How does a binder hold a surface where greasy side chains lie among charged ones? This site on holo-[acyl-carrier-protein] synthase from Spirochaetia mixes the two along its helices, beside a loop with polar backbone groups. The binder is a nanobody, varied in steps that each begin from the running best. All structures here are models, and whether an edit strengthens, weakens or maintains binding is computed, not measured.

The target sequence is: MILGLGTDIVENKRIARIFKRHGRHFLERIFTEEEIEYCLSHQDPVPYLAARFAVKEAAVKALNIRERIGLLYRDIEVAGRVYGKKKLRLNGRAGDIAENLGVKHHHLSLTHSDDLSVAVVIFES

The starting nanobody is: QLQLVESGGGLVQAGGSMRLSCAASRNTDLNYVGWHRQAPGKQRELVAKIVYGAPYYADSVKGRFTISRDNTKNTVYLQMNSLKVEDTAVYYCAAGNSPSTYDYWGQGTQVTVSS

Backbone model:
Amino acid sequence: MILGLGTDIVENKRIARIFKRHGRHFLERIFTEEEIEYCLSHQDPVPYLAARFAVKEAAVKALNIRERIGLLYRDIEVAGRVYGKKKLRLNGRAGDIAENLGVKHHHLSLTHSDDLSVAVVIFES
Amino acid sequence: QLQLVESGGGLVQAGGSMRLSCAASRNTDLNYVGWHRQAPGKQRELVAKIVYGAPYYADSVKGRFTISRDNTKNTVYLQMNSLKVEDTAVYYCAAGNSPSTYDYWGQGTQVTVSS
């Protein structure tokens, strides 16, 4: 049974502006070290960062999280290697919320163009 | 015209350390700076880069090399520790505002690691 569905669209240029302004501080606040390493391995890391940001937003929507106290975007992680299947990992408060809702399976799809990044997240029982 | 000049290369024994410097001829606000290397008969490869202040390292040098930038001196550094014979190459400094191209390149400095 589908317990939640979320989608998000992110402008790559928005992520580029924030990254340029705040540098590594932006990266460390939003992304895990594994996500940072993966994204920076690409010649242009911005679309990859934007896609992962969209996944985190889509997951928040799919869990219907309304109270953000103690919620860390780093706790919603896209895991996987360049040529492997991307997987969603939920930790901390996001993981606790998913467990309390009875989430047993997560599904993730993400893509980007030069300008936009899009993510879809589905949680199932 | 921005010029990049590498220095600090030379001969070093395996296991040793060396620091490369890349001086820019003027103050620049370039978003991408990095070190590449080219061994004889091989293609030029990325060693380390800084993107909007965030460093990245190729797997072959991670944990051994450190890239840094001193904006007050318009200089980029590559600290190379635990050097291996396979690190032998000409090392090039590069900089630009585009992730797909580096607009400026230095002439290179030779690093030779002897066993």

Numbering runs sequentially along each chain, not by an antibody scheme. At the start, the binder's CDR2 sets V51, Y52 and A54 around target F19, lays Y56 against target L40 and S41, and hydrogen-bonds through K49 to the backbone of target L40 and H42. CDR3 meets target Q43 and D44, while framework K62 forms a salt bridge with target E37.

What does S100->G + T101->R do in CDR3?

Predicted affinity increases, and this becomes the running best. G100 keeps the backbone hydrogen bond that serine makes to target Q43 and adds one between the two main chains. T101 only grazes Q43, and R101 has no lasting contact. Glycine's flexibility may let the loop settle closer, though neither edit is tested alone.

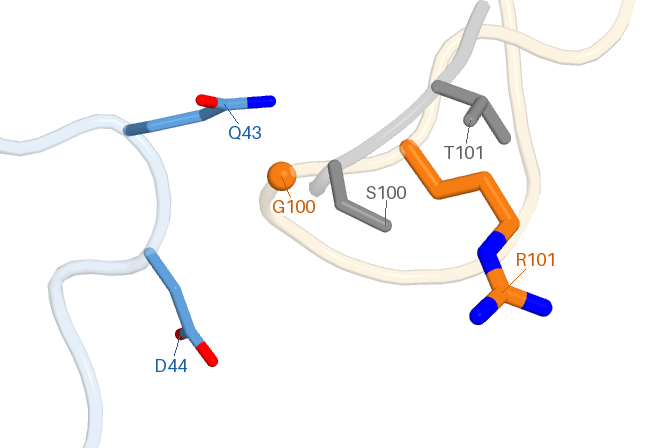
S100->G + T101->R beside target Q43 and D44, with old side chains gray, new ones orange and target residues blue. The close-ups each come from a single predicted structure, whose polar contacts are dashed; the text goes by what most predictions agree on, which may be fewer bonds.

How does Y52->Q + A54->W fare in CDR2?

It ranks far worse and is dropped. Binder Y52 lies against target F19 and K20; glutamine keeps F19, trades K20 for G23 and makes a main-chain hydrogen bond with R24. Where A54 touches target F19 and R24, tryptophan spreads over R24, L27, E28, I36 and L40. Losing the tyrosine may outweigh that wider coverage, or tryptophan may be too bulky.

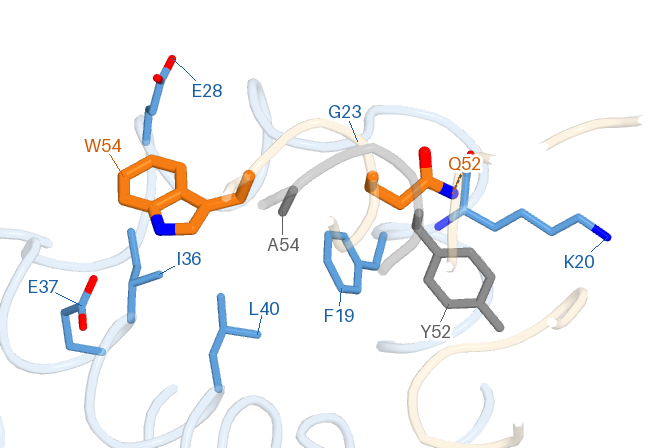
Y52->Q + A54->W among target residues including F19, K20, E28, I36 and L40.

What comes of A54->F + Y57->N?

The pair scores above the running best, and both edits are carried forward. Binder F54 gives up alanine's contact with target F19, keeps R24, and reaches L27, E28, I36 and L40. Position 57 only brushes target E37 before and after. A ring covering leucine and isoleucine side chains is a plausible source of the gain, but its share is not isolated.

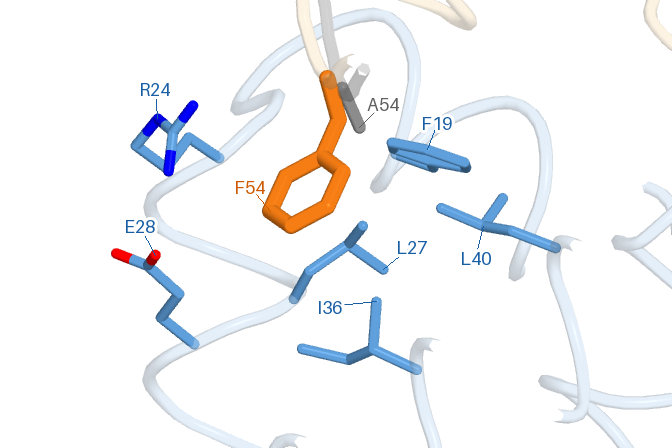
A54->F with target F19, R24, L27, E28, I36 and L40.

What happens with Y56->E alone?

The predicted loss is large, so tyrosine stays. Binder Y56 rests against target E37, L40 and S41, whereas the glutamate variant cannot be placed reliably on the target. A likely reason is that the edit removes a ring from L40 and brings a negative charge near E37.

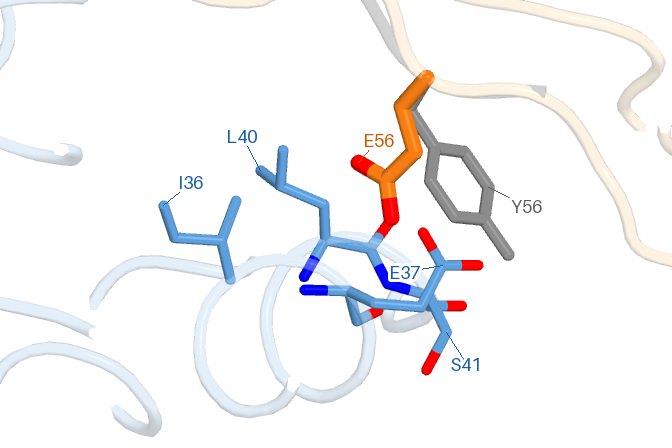
Y56->E laid onto the earlier design's pose, near target I36, E37, L40 and S41.

And Y52->W, one aromatic residue for another?

It is predicted to bind far worse and is set aside. Tryptophan retains target F19 and K20, adds A16, V46 and L49, and forms a main-chain hydrogen bond with R24. Meanwhile binder V51 loses target F19, and binder Y32 loses its hydrogen bond to target Q43. The larger ring may make room for itself at its neighbours' expense.

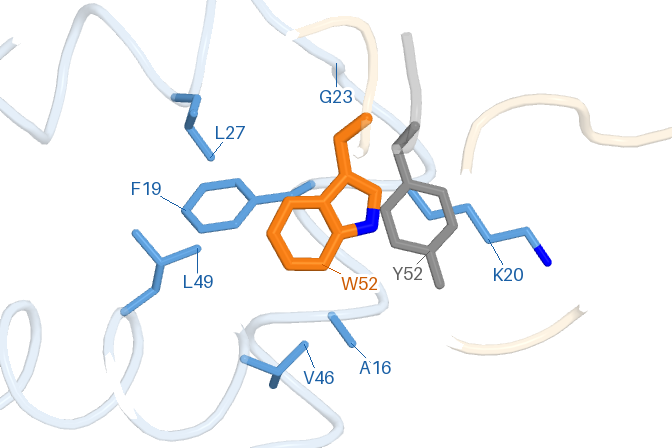
Y52->W amid target residues including A16, F19, K20, V46 and L49.

What is the effect of Y32->L in CDR1?

The design ranks better and becomes the running best. Binder Y32 hydrogen-bonds to the backbone of target Q43, while leucine makes no persistent contact. Binder G100 also loses its main-chain-to-main-chain bond with Q43. These lost contacts do not explain the improvement.

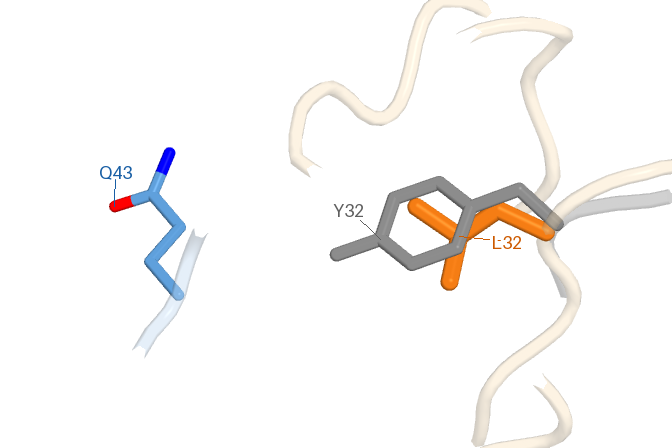
Y32->L near target Q43.

Where does P55->Y + G100->A land?

It scores far below the running best, and neither edit is kept. Binder P55 skims target R24 and L40, and tyrosine there finds no stable partner. A100 leans on target D44 in place of glycine's backbone hydrogen bond to Q43. Proline and glycine both have unusual backbone preferences, so either replacement could disturb the shape of its loop.

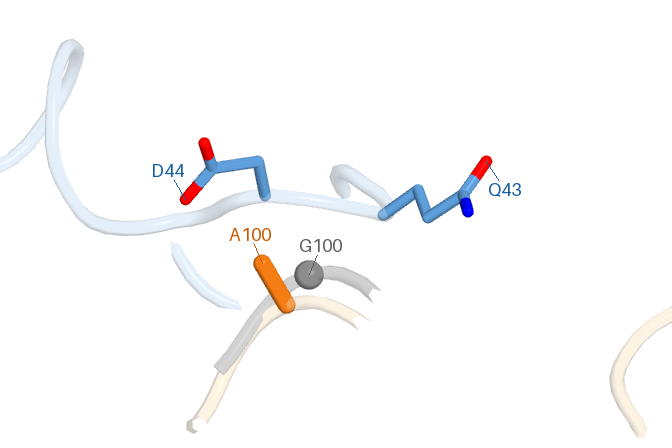
G100->A beside target Q43 and D44.

How does N31->I + Y56->F compare?

Predicted affinity decreases, and the running best stands. Binder I31 presses against target K20, which asparagine hardly reaches, and F56 keeps tyrosine's contacts with target E37, L40 and S41. Elsewhere, binder G53 and P99 gain contacts with target R24 and P45, but V51 loses target F19 and F54 loses target L40. The tyrosine hydroxyl may matter, or isoleucine may shift the fit.

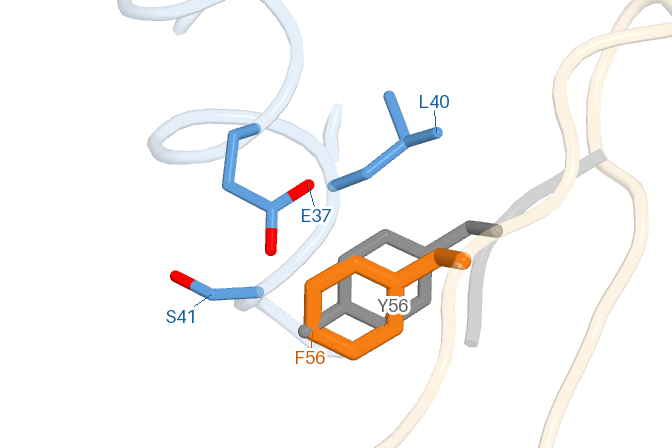
Y56->F against target E37, L40 and S41.

What follows from F54->V?

It ranks about the same, and phenylalanine is retained. Valine keeps target R24 and L27, lets go of E28, I36 and L40, and picks up F19. This suggests that binder position 54 does not need a ring, and that a smaller hydrophobic side chain can serve by using a different part of the patch.

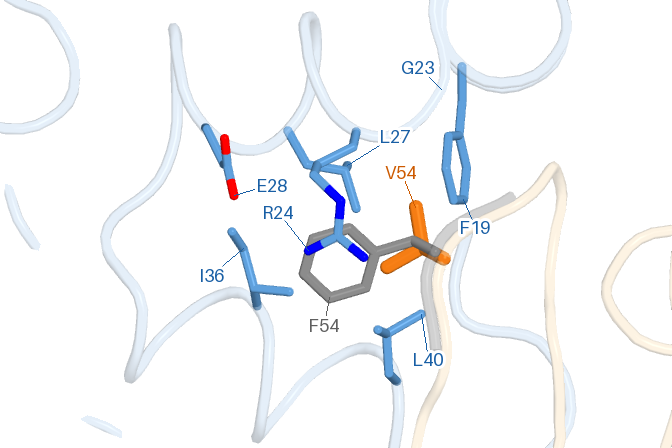
F54->V among target residues including F19, R24, L27, I36 and L40.

What about Y52->Q + P55->E?

This step brings a large predicted loss and is discarded. Binder Q52 still meets target F19 and K20, while E55 has only glancing contact with R24 and loses proline's light touch on L40. The partners change too little to explain the result. Glutamine may be a poor substitute for a flat aromatic face, or the loop may miss proline's rigidity.

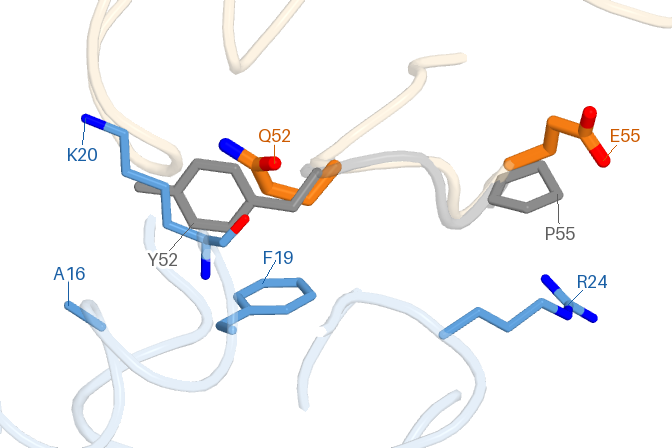
Y52->Q + P55->E with target A16, F19, K20 and R24.

How does the design respond to N31->Q + Y52->P?

It ranks far worse, leaving the running best in place. Binder P52 touches target F19 but not K20, which binder Q31 now contacts. V51 gains target L40 and G53 a backbone hydrogen bond to target R24, while P99 loses target V46. Proline offers less surface than tyrosine and constrains the backbone, costs that the new contacts may not repay.

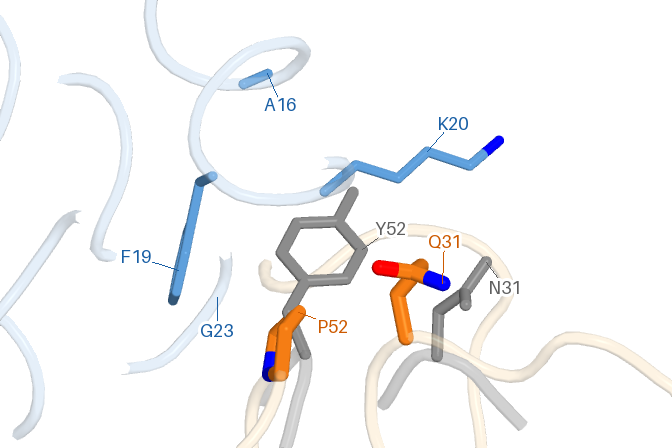
N31->Q + Y52->P near target A16, F19, K20 and G23.

What results from K49->T + Y52->L?

Predicted affinity decreases sharply, and the pair is dropped. The variant has no dependable modelled position, so only the old contacts offer clues. Threonine is probably too short to reproduce binder K49's hydrogen bonds to the backbone of target L40 and H42, and leucine lacks the ring that Y52 presents to target F19 and K20.

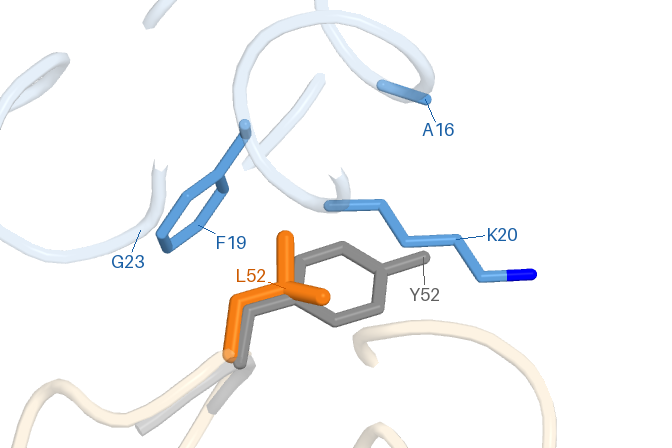
Y52->L laid onto the earlier design's pose, beside target A16, F19, K20 and G23.

Where does K49->Q + Y56->L rank?

It scores far below the running best and is not kept. Again, its placement is uncertain. Glutamine can donate hydrogen bonds, but lacks the positive charge that draws lysine toward backbone carbonyls, and leucine may cover target E37, L40 and S41 less well than tyrosine. Either edit could be responsible.

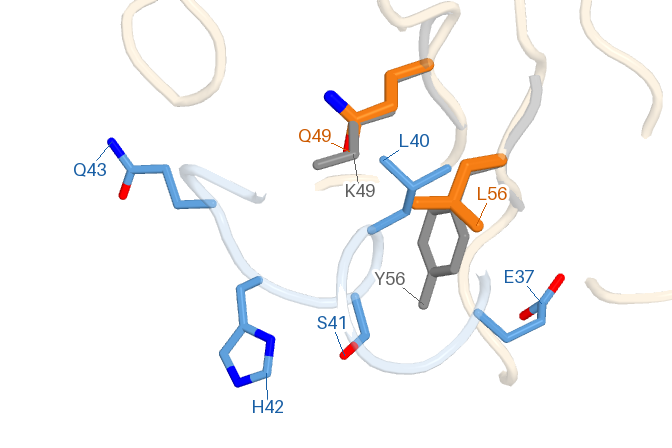
K49->Q + Y56->L overlaid on the earlier design's pose, with target E37, L40, S41, H42 and Q43.

What does Y52->F + Y56->H change?

The variant is predicted to bind far worse, so both tyrosines remain. F52 keeps target F19 and K20 and extends to L27, V46 and L49, while H56 holds target L40 and S41 but loses E37. Binder N31 and G53 gain contacts with target K20 and R24, yet V51 loses F19, as it does with tryptophan at 52. A ring seated differently may unsettle CDR2, although histidine could also account for the loss.

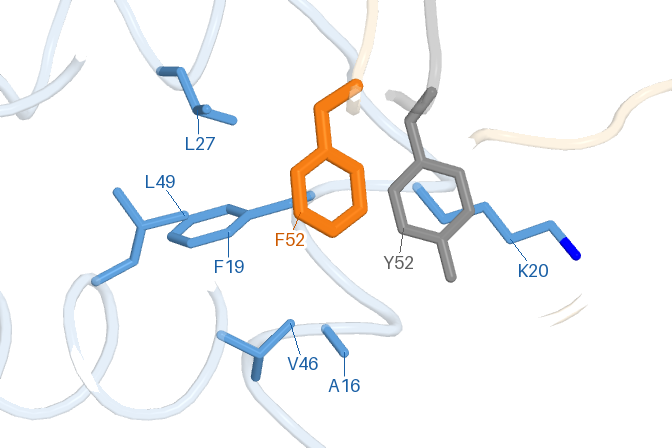
Y52->F among target A16, F19, K20, L27, V46 and L49.

How does V51->R + Y52->W turn out?

It gives a large predicted loss and is set aside. Binder V51 and Y52 both lie against target F19, but no trustworthy arrangement emerges for their replacements. Tryptophan at 52 already ranks far worse alone, so any extra cost of putting a long, charged arginine by F19 is unknown.

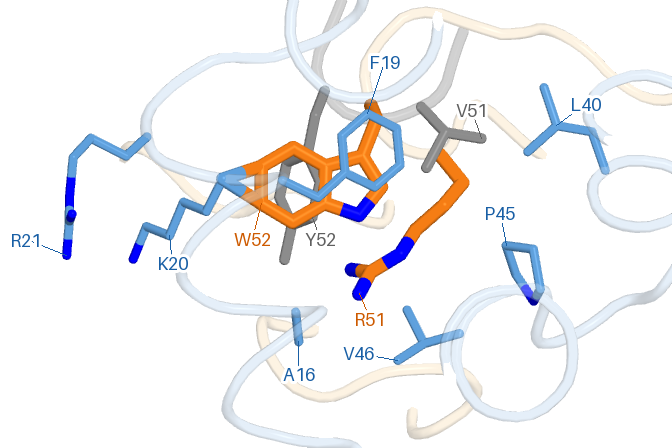
V51->R + Y52->W laid onto the earlier design's pose, near target residues including F19, K20, R21 and P45.

And what of V51->Y + Y52->I?

It ranks far worse, and the running best is unchanged. The modelling settles on no clear complex, leaving the new contacts unknown. The edits reverse the order of a branched side chain and a ring beside target F19, which suggests that the placement of each shape matters beyond overall hydrophobicity.

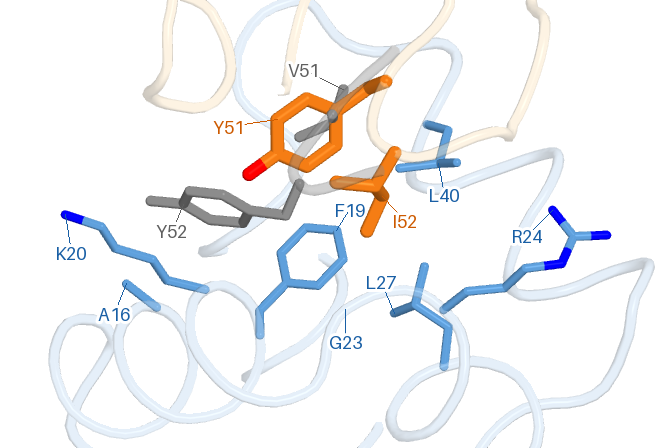
V51->Y + Y52->I overlaid on the earlier design's pose, by target residues including F19, K20, R24 and L40.

Which design is best overall?

It carries Y32->L + A54->F + Y57->N + S100->G + T101->R. It ranks far better than the start, and its interface is predicted with confidence.

Its sequence is: QLQLVESGGGLVQAGGSMRLSCAASRNTDLNLVGWHRQAPGKQRELVAKIVYGFPYNADSVKGRFTISRDNTKNTVYLQMNSLKVEDTAVYYCAAGNSPGRYDYWGQGTQVTVSS

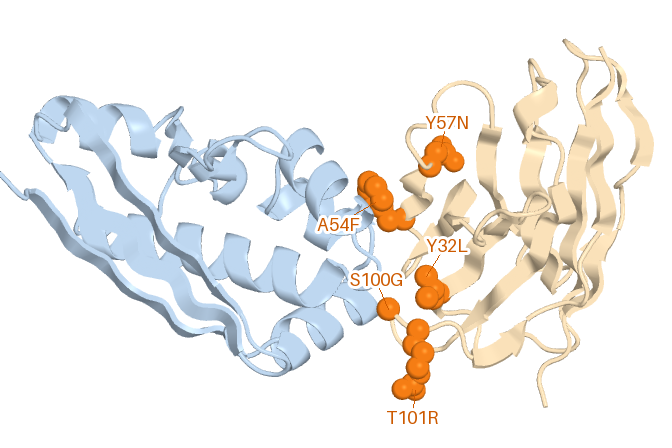
The whole final complex, with the target pale blue, the binder pale orange and side chains that differ from the start as orange spheres.

What, then, does this target want from a binder?

The predictions favor an interface carried by CDR2. That means lysine at 49 to hydrogen-bond with the backbone of target L40 and H42, compact valine at 51 against F19, tyrosine at 52 against F19 and K20, and tyrosine at 56 across E37, L40 and S41. Single edits support the two tyrosines, whereas 49 and 51 are only changed alongside one of them. Binder position 54 is more tolerant, accepting phenylalanine or valine on the patch around target L27.

Around this core, the favored design keeps K62 paired with target E37, P99 against target V46, and glycine at 100 bonded through its backbone to target Q43. Leucine is preferred to tyrosine at binder position 32, for no evident contact reason. The predictions argue against glutamate at 56, against replacing Y52 even with another aromatic residue, and against changing P55 and G100 together. They also caution against choosing a side chain simply because it touches more of the target.